Researcher: The target is a RidA family protein from Actinomycetota: MVQPAGHYELYTTEQGWVFVSGQTGEDGDRLAPDLSAQTAQAIRNIATILEGAGASLEDVKKTTCFLANIDDFAEFNAAYARGMGTAKPARSTVGVAGLPDGALVEIEAWAFLRQ

The starting antibody Fv, numbered sequentially along each chain, is: VH: QVQLVQSGAEVKKPGSSVKVSCKASGGSIRSFGVSWVRQAPGQGLEWMGWIIVFNGRTNYAQKFQGRVIITADESSNTAYMELNSLKSEDTAVYYCAKVLFLEIEGIPGGYIWVLDIWGQGTMVTVSS VL: DIVLTQTPLSLPVSLGDQASISCRSSQSLQFSEDDTPLHWYLQKPGQSPKLLIYKVSNRFSGVPDRFSGSGSGTDFTLKISRVEAEDLGVYFCSQALMDEESTFGAGTKLELK

Here is the predicted structure of the unmutated complex.
Amino acid sequence: MVQPAGHYELYTTEQGWVFVSGQTGEDGDRLAPDLSAQTAQAIRNIATILEGAGASLEDVKKTTCFLANIDDFAEFNAAYARGMGTAKPARSTVGVAGLPDGALVEIEAWAFLRQ
Amino acid sequence: QVQLVQSGAEVKKPGSSVKVSCKASGGSIRSFGVSWVRQAPGQGLEWMGWIIVFNGRTNYAQKFQGRVIITADESSNTAYMELNSLKSEDTAVYYCAKVLFLEIEGIPGGYIWVLDIWGQGTMVTVSS
Amino acid sequence: DIVLTQTPLSLPVSLGDQASISCRSSQSLQFSEDDTPLHWYLQKPGQSPKLLIYKVSNRFSGVPDRFSGSGSGTDFTLKISRVEAEDLGVYFCSQALMDEESTFGAGTKLELK
Repeated sequence: MVQPAGHYELYTTEQGWVFVSGQTGEDGDRLAPDLSAQTAQAIRNIATILEGAGASLEDVKKTTCFLANIDDFAEFNAAYARGMGTAKPARSTVGVAGLPDGALVEIEAWAFLRQ
Repeated sequence: QVQLVQSGAEVKKPGSSVKVSCKASGGSIRSFGVSWVRQAPGQGLEWMGWIIVFNGRTNYAQKFQGRVIITADESSNTAYMELNSLKSEDTAVYYCAKVLFLEIEGIPGGYIWVLDIWGQGTMVTVSS
Repeated sequence: DIVLTQTPLSLPVSLGDQASISCRSSQSLQFSEDDTPLHWYLQKPGQSPKLLIYKVSNRFSGVPDRFSGSGSGTDFTLKISRVEAEDLGVYFCSQALMDEESTFGAGTKLELK
């Protein structure tokens, strides 16, 4: 189970919204060995956090995806699609100068639970 | 799509070393692993080792441990395999290939791997 | 080390034939039903090897559905339902776990009679 590494919560809630902190492809201790595996793990981490909030990937309305190398977009997109399954939220994908601990991808999510 | 292009053929004397390059395009070499596999004339395939470029972790086949060095240079998007103390038995085509790691359900940190994209091969001939 | 034994070493066929290639492992490769590190590669004459099937039965992108893989434990099979000229070459099975020694079978040459 992924734990916060600093001054933040894994998720917060407000009026039906669930705000999930950015997740890398870390399985508690280690980053997965390549971009595809890290994408899959990041999505599983999000799903686990959502479950703790009473939500699932189907409740996600928006993701923001950060790539250490934008040239990885095609491989990322394939792994993301496999990991999200039938869930298809709005998405932004951007290249960044770097990610924590040398991660290749980080994904944050906003979900909404009907009241 | 990732492509891998290798350096040209080499002729070497016994006791020398060879360094073969493997340049990636269509993707960042930092984002995947690179494995090296060789094939002696008329023979099968022999795994030599791999590198996971983003963290520099390597795994070498026991047969080549101490003679092979696999490295990468992210700025040139290129992986390298250096084989030292060459013998005539090292005459072979040397391939680089992209490693794809596949999760093992229920085993954290355990991966199956496969070679999904291969370079064109580099013939290295070791002769006296 | 895990030894992969392929049979036959040479498989003469006519175009349109069915073909079957065996790979036997010296040790069980089974972790679970879906997580077996056994793969098949094809090397056409004068070319680099190419991935054909991964994890026993999963066809890689662009591989025709006339190719199928099966097996479990120590015994694995690659089948071609209707051999075409582009299928000729040498087929290798391979096993690969992270942080373990990876090995290949000796190869099976699929060639015309």

Modeller: Every structure and binding outcome here is a computational prediction rather than a measurement.

Researcher: The first round takes H:leucine 100 to arginine and H:phenylalanine 101 to asparagine. What happens?

Modeller: Predicted affinity falls against the reference, our best design so far. In the third heavy-chain loop, H:Arg100 turns a glancing contact into a salt bridge with target Glu75, but sits near the like-charged Arg82. H:Asn101 still packs on Pro33 and Asp34 and adds a hydrogen bond to Asp34. Elsewhere, H:Arg30 loses its bond to the Gly102 backbone. Repulsion and the missing aromatic ring may outweigh the gains.

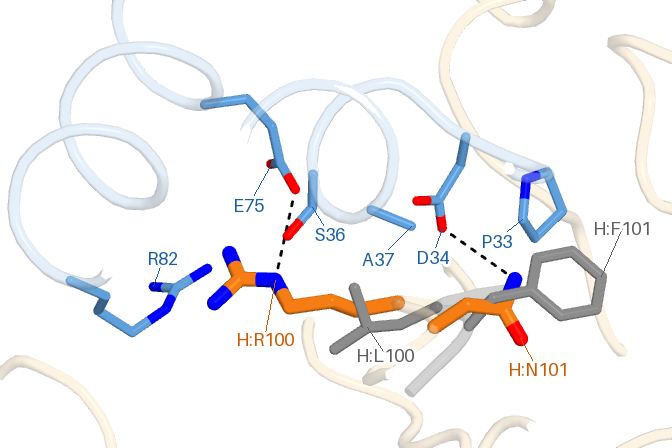
H:phenylalanine 101 to asparagine and H:leucine 100 to arginine near target Pro33, Asp34, Glu75 and Arg82, with old side chains gray, new ones orange and target residues blue. The close-ups each come from a single predicted structure, whose polar contacts are dashed; a bond that most other predictions lack is treated as absent in the text.

Researcher: What about H:phenylalanine 101 to leucine with H:tyrosine 111 to histidine?

Modeller: The pair lowers predicted affinity. H:Leu101 keeps the packing but drops the backbone hydrogen bond to target Asp34. H:His111 touches Pro33 without reaching Ala32 as tyrosine does, and H:Arg30 again lets go of Gly102. Smaller side chains may cover this target loop less well.

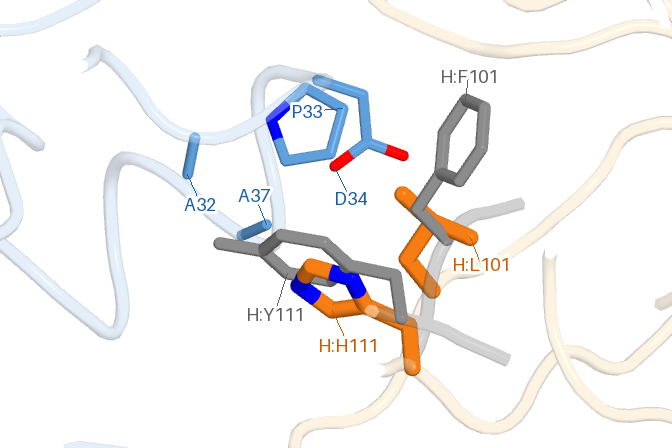
H:phenylalanine 101 to leucine and H:tyrosine 111 to histidine beside target Ala32, Pro33 and Asp34.

Researcher: And H:serine 28 to aspartate with H:phenylalanine 101 to tryptophan?

Modeller: Predicted affinity drops. H:Asp28, in the first heavy-chain loop, packs on target Asn69 like serine, but brings negative charge toward an acidic region. H:Trp101 retains the packing without the backbone bond to Asp34. The H:Lys98 salt bridge to Glu75 and the H:Arg30 bond to Gly102 also disappear.

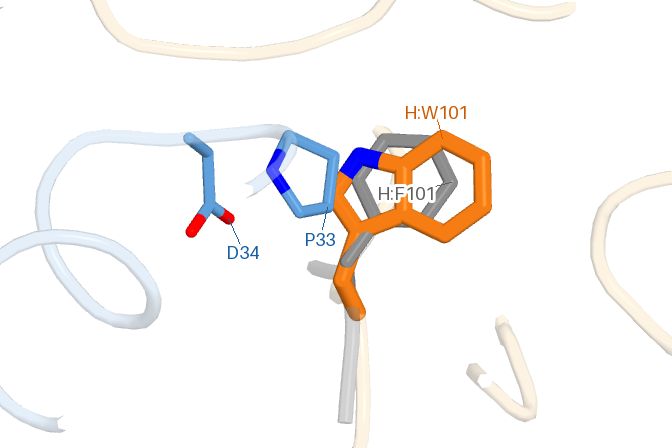
H:phenylalanine 101 to tryptophan beside target Pro33 and Asp34.

Researcher: How do H:serine 28 to histidine and H:isoleucine 52 to tyrosine fare?

Modeller: There is a steep fall in predicted affinity. H:His28 adds a backbone hydrogen bond to target Asp72, and H:Tyr52, in the second heavy-chain loop, adds bonds to the Ala32 and Pro33 backbone. However, H:Phe54 comes off Pro33 and H:Arg30 loses Gly102. The bulkier tyrosine may displace its neighbour.

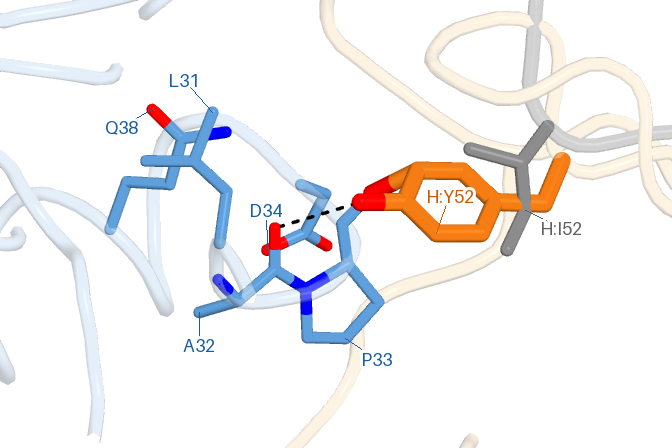
H:isoleucine 52 to tyrosine beside target Leu31, Ala32 and Pro33.

Researcher: Suppose we take H:isoleucine 52 to leucine and H:tyrosine 111 to aspartate?

Modeller: Predicted affinity falls sharply, and no reliable binding arrangement emerges. Both original residues pack on target Pro33. Replacing an aromatic ring with a charge against that nonpolar surface is a plausible cause, though leucine's different branching could contribute.

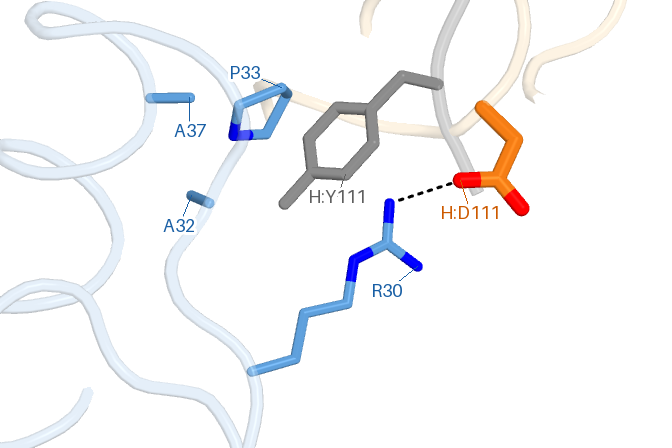
H:tyrosine 111 to aspartate near target Ala32, Pro33 and Ala37.

Researcher: What comes of H:phenylalanine 54 to tyrosine with L:serine 102 to alanine?

Modeller: Predicted affinity goes down. H:Tyr54 hydrogen-bonds to the backbone of target Leu31 and Ala32 and still packs on Leu31 and Pro33, but gives up Leu104. That hydrophobic contact may be worth more than the new bonds. Neither light-chain residue makes a lasting contact with the target.

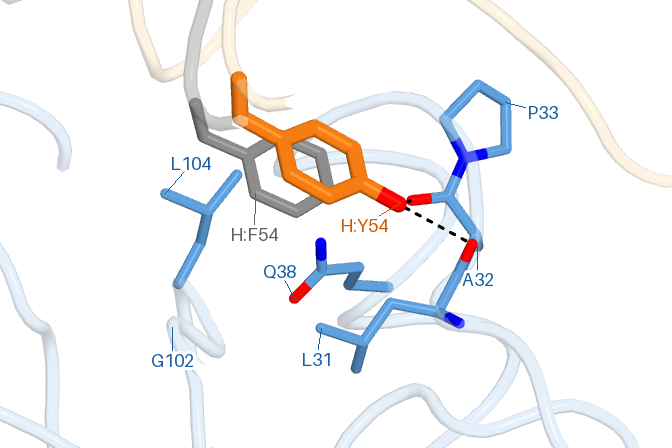
H:phenylalanine 54 to tyrosine among target Leu31, Ala32, Pro33 and Leu104.

Researcher: And H:serine 31 to tryptophan with H:arginine 57 to glutamine?

Modeller: Predicted affinity plunges, leaving the binder's placement uncertain. H:Ser31 bonds backbone to backbone with target Leu35 and also to Asp72, so tryptophan probably has too little room. Any benefit from removing the repulsion between H:Arg57 and target Arg30 cannot be seen.

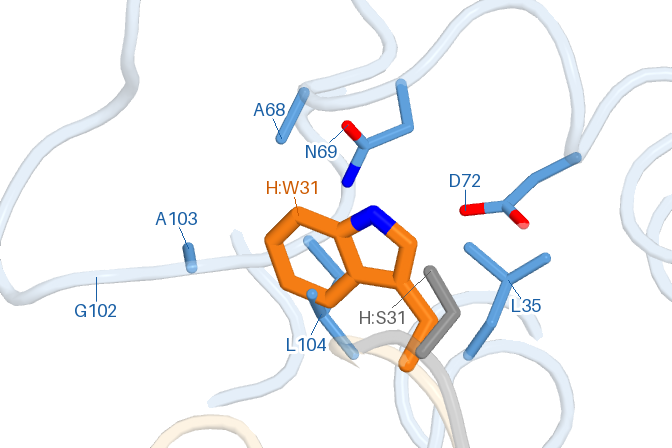
H:serine 31 to tryptophan, overlaid on the reference pose near target Leu35, Asp72 and Leu104.

Researcher: What about H:arginine 30 to phenylalanine and H:glycine 109 to serine?

Modeller: They bring a large fall in predicted affinity, with no dependable complex. H:Arg30 packs on target Leu104 and bonds to the Gly102 backbone, a bond phenylalanine's ring cannot make. H:Gly109 only brushes Asp27, but its flexibility could matter to the loop.

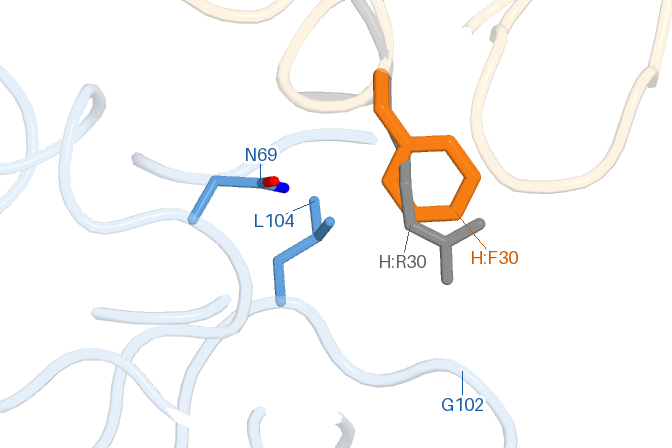
H:arginine 30 to phenylalanine, overlaid on the reference pose near target Asn69, Gly102 and Leu104.

Researcher: How about H:leucine 100 to tyrosine with H:phenylalanine 101 to glutamate?

Modeller: Predicted affinity falls heavily, and the docking is unresolved. Glutamate would put negative charge where H:Phe101 packs on target Pro33 and the acidic Asp34, a likely mismatch. Tyrosine's part is unclear, since H:Leu100 hardly meets the target.

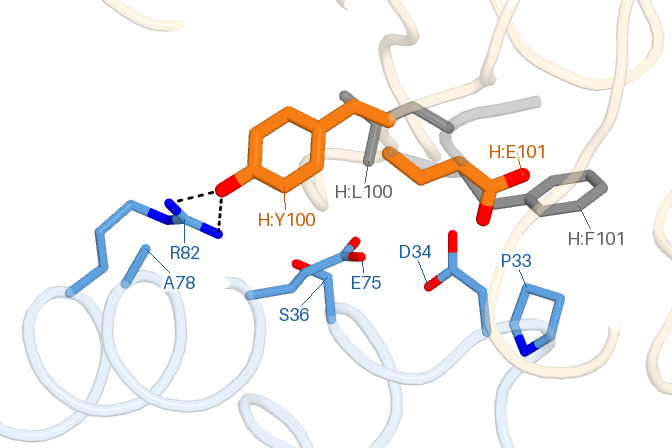
H:phenylalanine 101 to glutamate and H:leucine 100 to tyrosine near target Pro33, Asp34 and Glu75.

Researcher: What do H:lysine 98 to arginine and H:valine 99 to arginine do?

Modeller: Predicted affinity declines. H:Arg98 preserves the salt bridge to target Glu75, while H:Arg99 merely grazes Asp34, as valine does. The added charge finds no partner, but the contacts don't explain the decline.

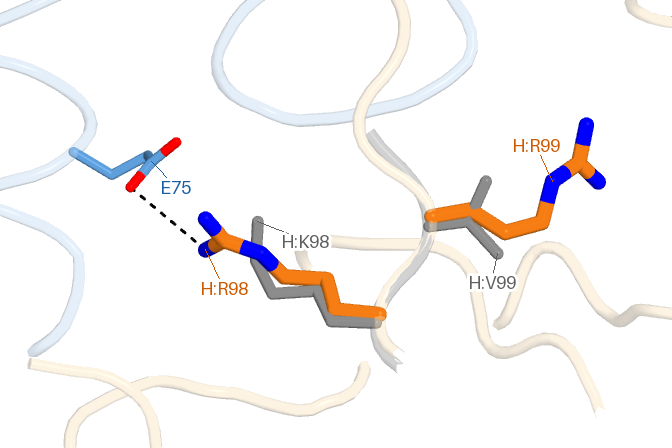
H:lysine 98 to arginine and H:valine 99 to arginine, with target Glu75.

Researcher: And H:isoleucine 52 to valine with H:phenylalanine 101 to tryptophan?

Modeller: Down goes predicted affinity. H:Val52 still packs on target Pro33, with less hydrophobic surface to offer. H:Trp101 again lacks the backbone bond to Asp34, suggesting that its larger ring shifts the loop. Either mutation could be responsible.

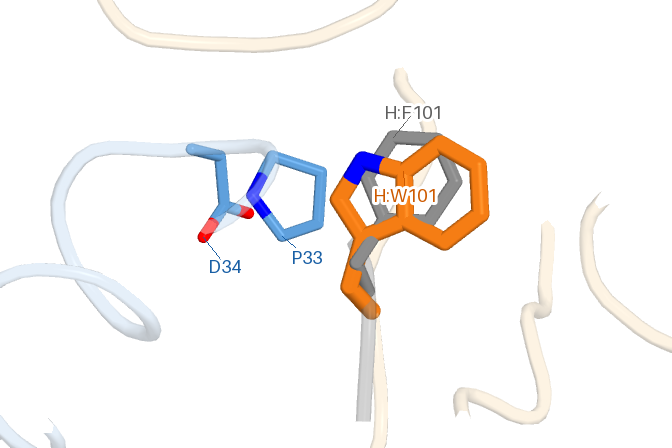
H:phenylalanine 101 to tryptophan next to target Pro33 and Asp34.

Researcher: What happens with H:serine 31 to aspartate and L:methionine 98 to aspartate?

Modeller: Predicted affinity drops steeply, without a trustworthy pose. H:Asp31 would face target Asp72, turning a hydrogen bond into likely repulsion. In the third light-chain loop, L:Asp98 would replace methionine's nonpolar packing on Pro33 with a charge.

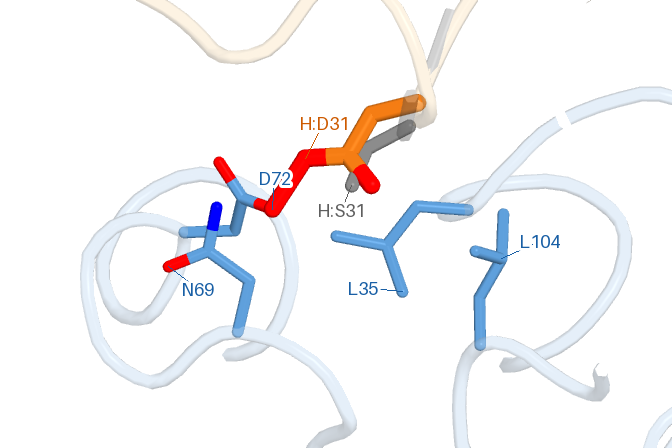
H:serine 31 to aspartate near target Leu35, Asn69 and Asp72.

Researcher: How about H:serine 28 to isoleucine with H:phenylalanine 32 to lysine?

Modeller: Predicted affinity rises, and this becomes the reference. H:Ile28 extends the packing from target Asn69 to Asp72. Where phenylalanine only skims Asp34, H:Lys32 forms a salt bridge with Glu75. Both plausibly help, with lysine complementing the acidic helix.

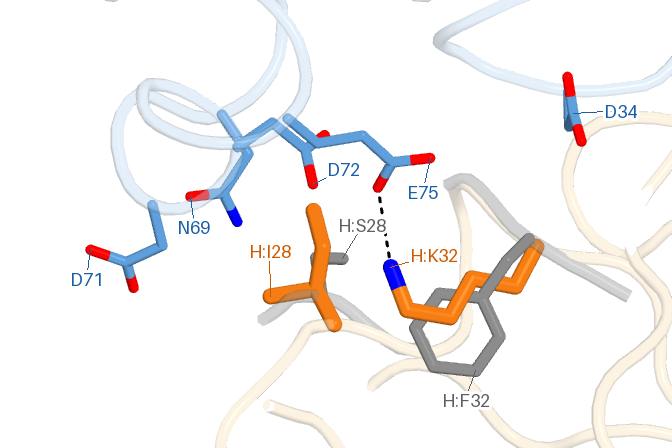
H:serine 28 to isoleucine and H:phenylalanine 32 to lysine near target Asn69, Asp72 and Glu75.

Researcher: From there, H:isoleucine 28 to threonine and H:glutamate 103 to arginine?

Modeller: The pair raises predicted affinity and is carried forward. H:Thr28, branched like isoleucine but with a hydroxyl, keeps the packing and adds backbone and side-chain hydrogen bonds to target Asp72. H:Arg103 trades glutamate's salt bridge with Arg44 for one with Asp27, plus a hydrogen bond to Gln41. H:Tyr111 also gains a bond to Asp27. Together these apparently outweigh having Arg44's like charge nearby.

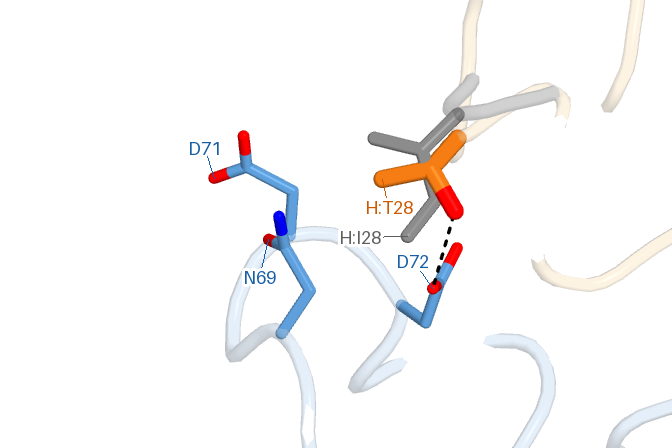
H:isoleucine 28 to threonine beside target Asn69, Asp71 and Asp72.

Researcher: What about H:serine 31 to glycine with H:isoleucine 107 to serine?

Modeller: Predicted affinity climbs, making this the reference. H:Gly31 keeps the backbone bond to target Leu35, but loses serine's packing there and its bonds to Asp72 and Glu75. H:107 has no persistent contact either way. The contacts don't account for the gain; glycine may ease a tight fit, or serine may suit an exposed position.

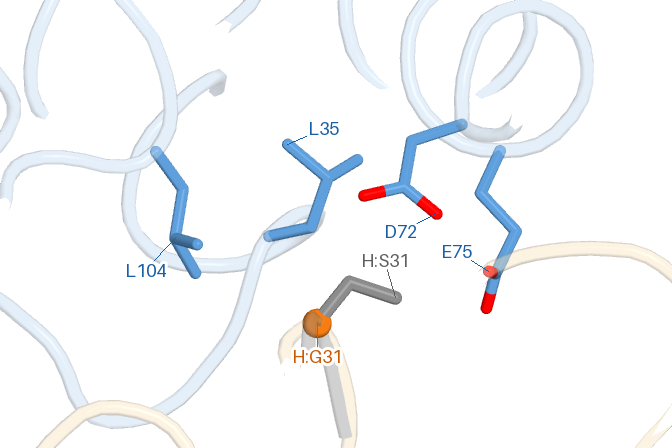
H:serine 31 to glycine near target Leu35, Asp72 and Glu75.

Researcher: And H:lysine 32 to tyrosine with H:phenylalanine 54 to asparagine?

Modeller: Predicted affinity falls a long way. H:Tyr32 forfeits the salt bridge to target Glu75 and scarcely reaches Asp34. H:Asn54 retains Leu104 but loses Leu31 and Pro33. New salt bridges from H:Lys98 to Glu75 and H:Glu105 to Arg44 do not compensate, perhaps because neither replaces the hydrophobic packing.

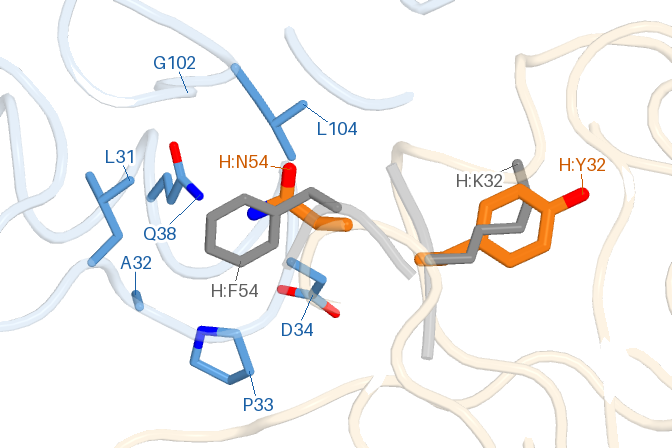
H:phenylalanine 54 to asparagine and H:lysine 32 to tyrosine near target Leu31, Pro33, Asp34 and Leu104.

Researcher: Which design is best overall?

Modeller: The one carrying H:Thr28, H:Gly31, H:Lys32, H:Arg103 and H:Ser107. Its predicted affinity is far above the start's, and its interface is confidently modelled. Its sequence is: VH: QVQLVQSGAEVKKPGSSVKVSCKASGGTIRGKGVSWVRQAPGQGLEWMGWIIVFNGRTNYAQKFQGRVIITADESSNTAYMELNSLKSEDTAVYYCAKVLFLRIEGSPGGYIWVLDIWGQGTMVTVSS VL: DIVLTQTPLSLPVSLGDQASISCRSSQSLQFSEDDTPLHWYLQKPGQSPKLLIYKVSNRFSGVPDRFSGSGSGTDFTLKISRVEAEDLGVYFCSQALMDEESTFGAGTKLELK

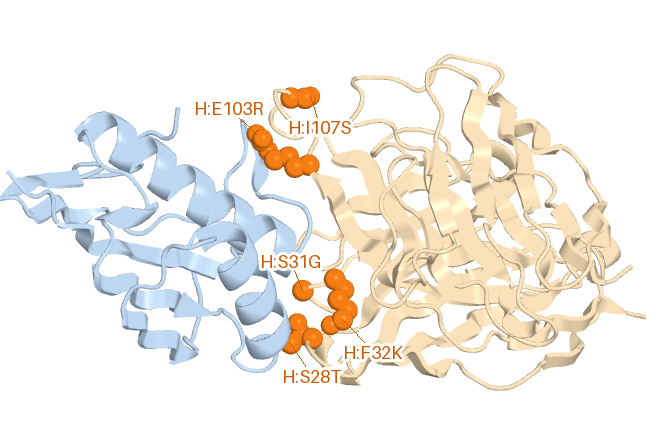
The final complex, with the target pale blue, the binder pale orange and side chains differing from the start as orange spheres.

Researcher: So what does this target want from a binder?

Modeller: The predictions favor hydrophobic and aromatic side chains around target Pro33: H:Ile52, H:Phe54, H:Phe101, H:Tyr111 and L:Met98, with H:Phe54 also covering Leu31 and Leu104. Around that core they favor polar partners: H:Thr28 for Asp72, H:Arg30 for the Gly102 backbone, H:Lys32 for Glu75, and H:Arg103 for Asp27 and Gln41. H:31 seems best kept tiny, with its backbone bonded to Leu35.

They disfavor bulk at H:31, resizing the core residues, negative charge near Pro33, Asp34 or Asp72, and trading packing for extra hydrogen bonds. Because the mutations come in pairs, each single-position preference remains an inference.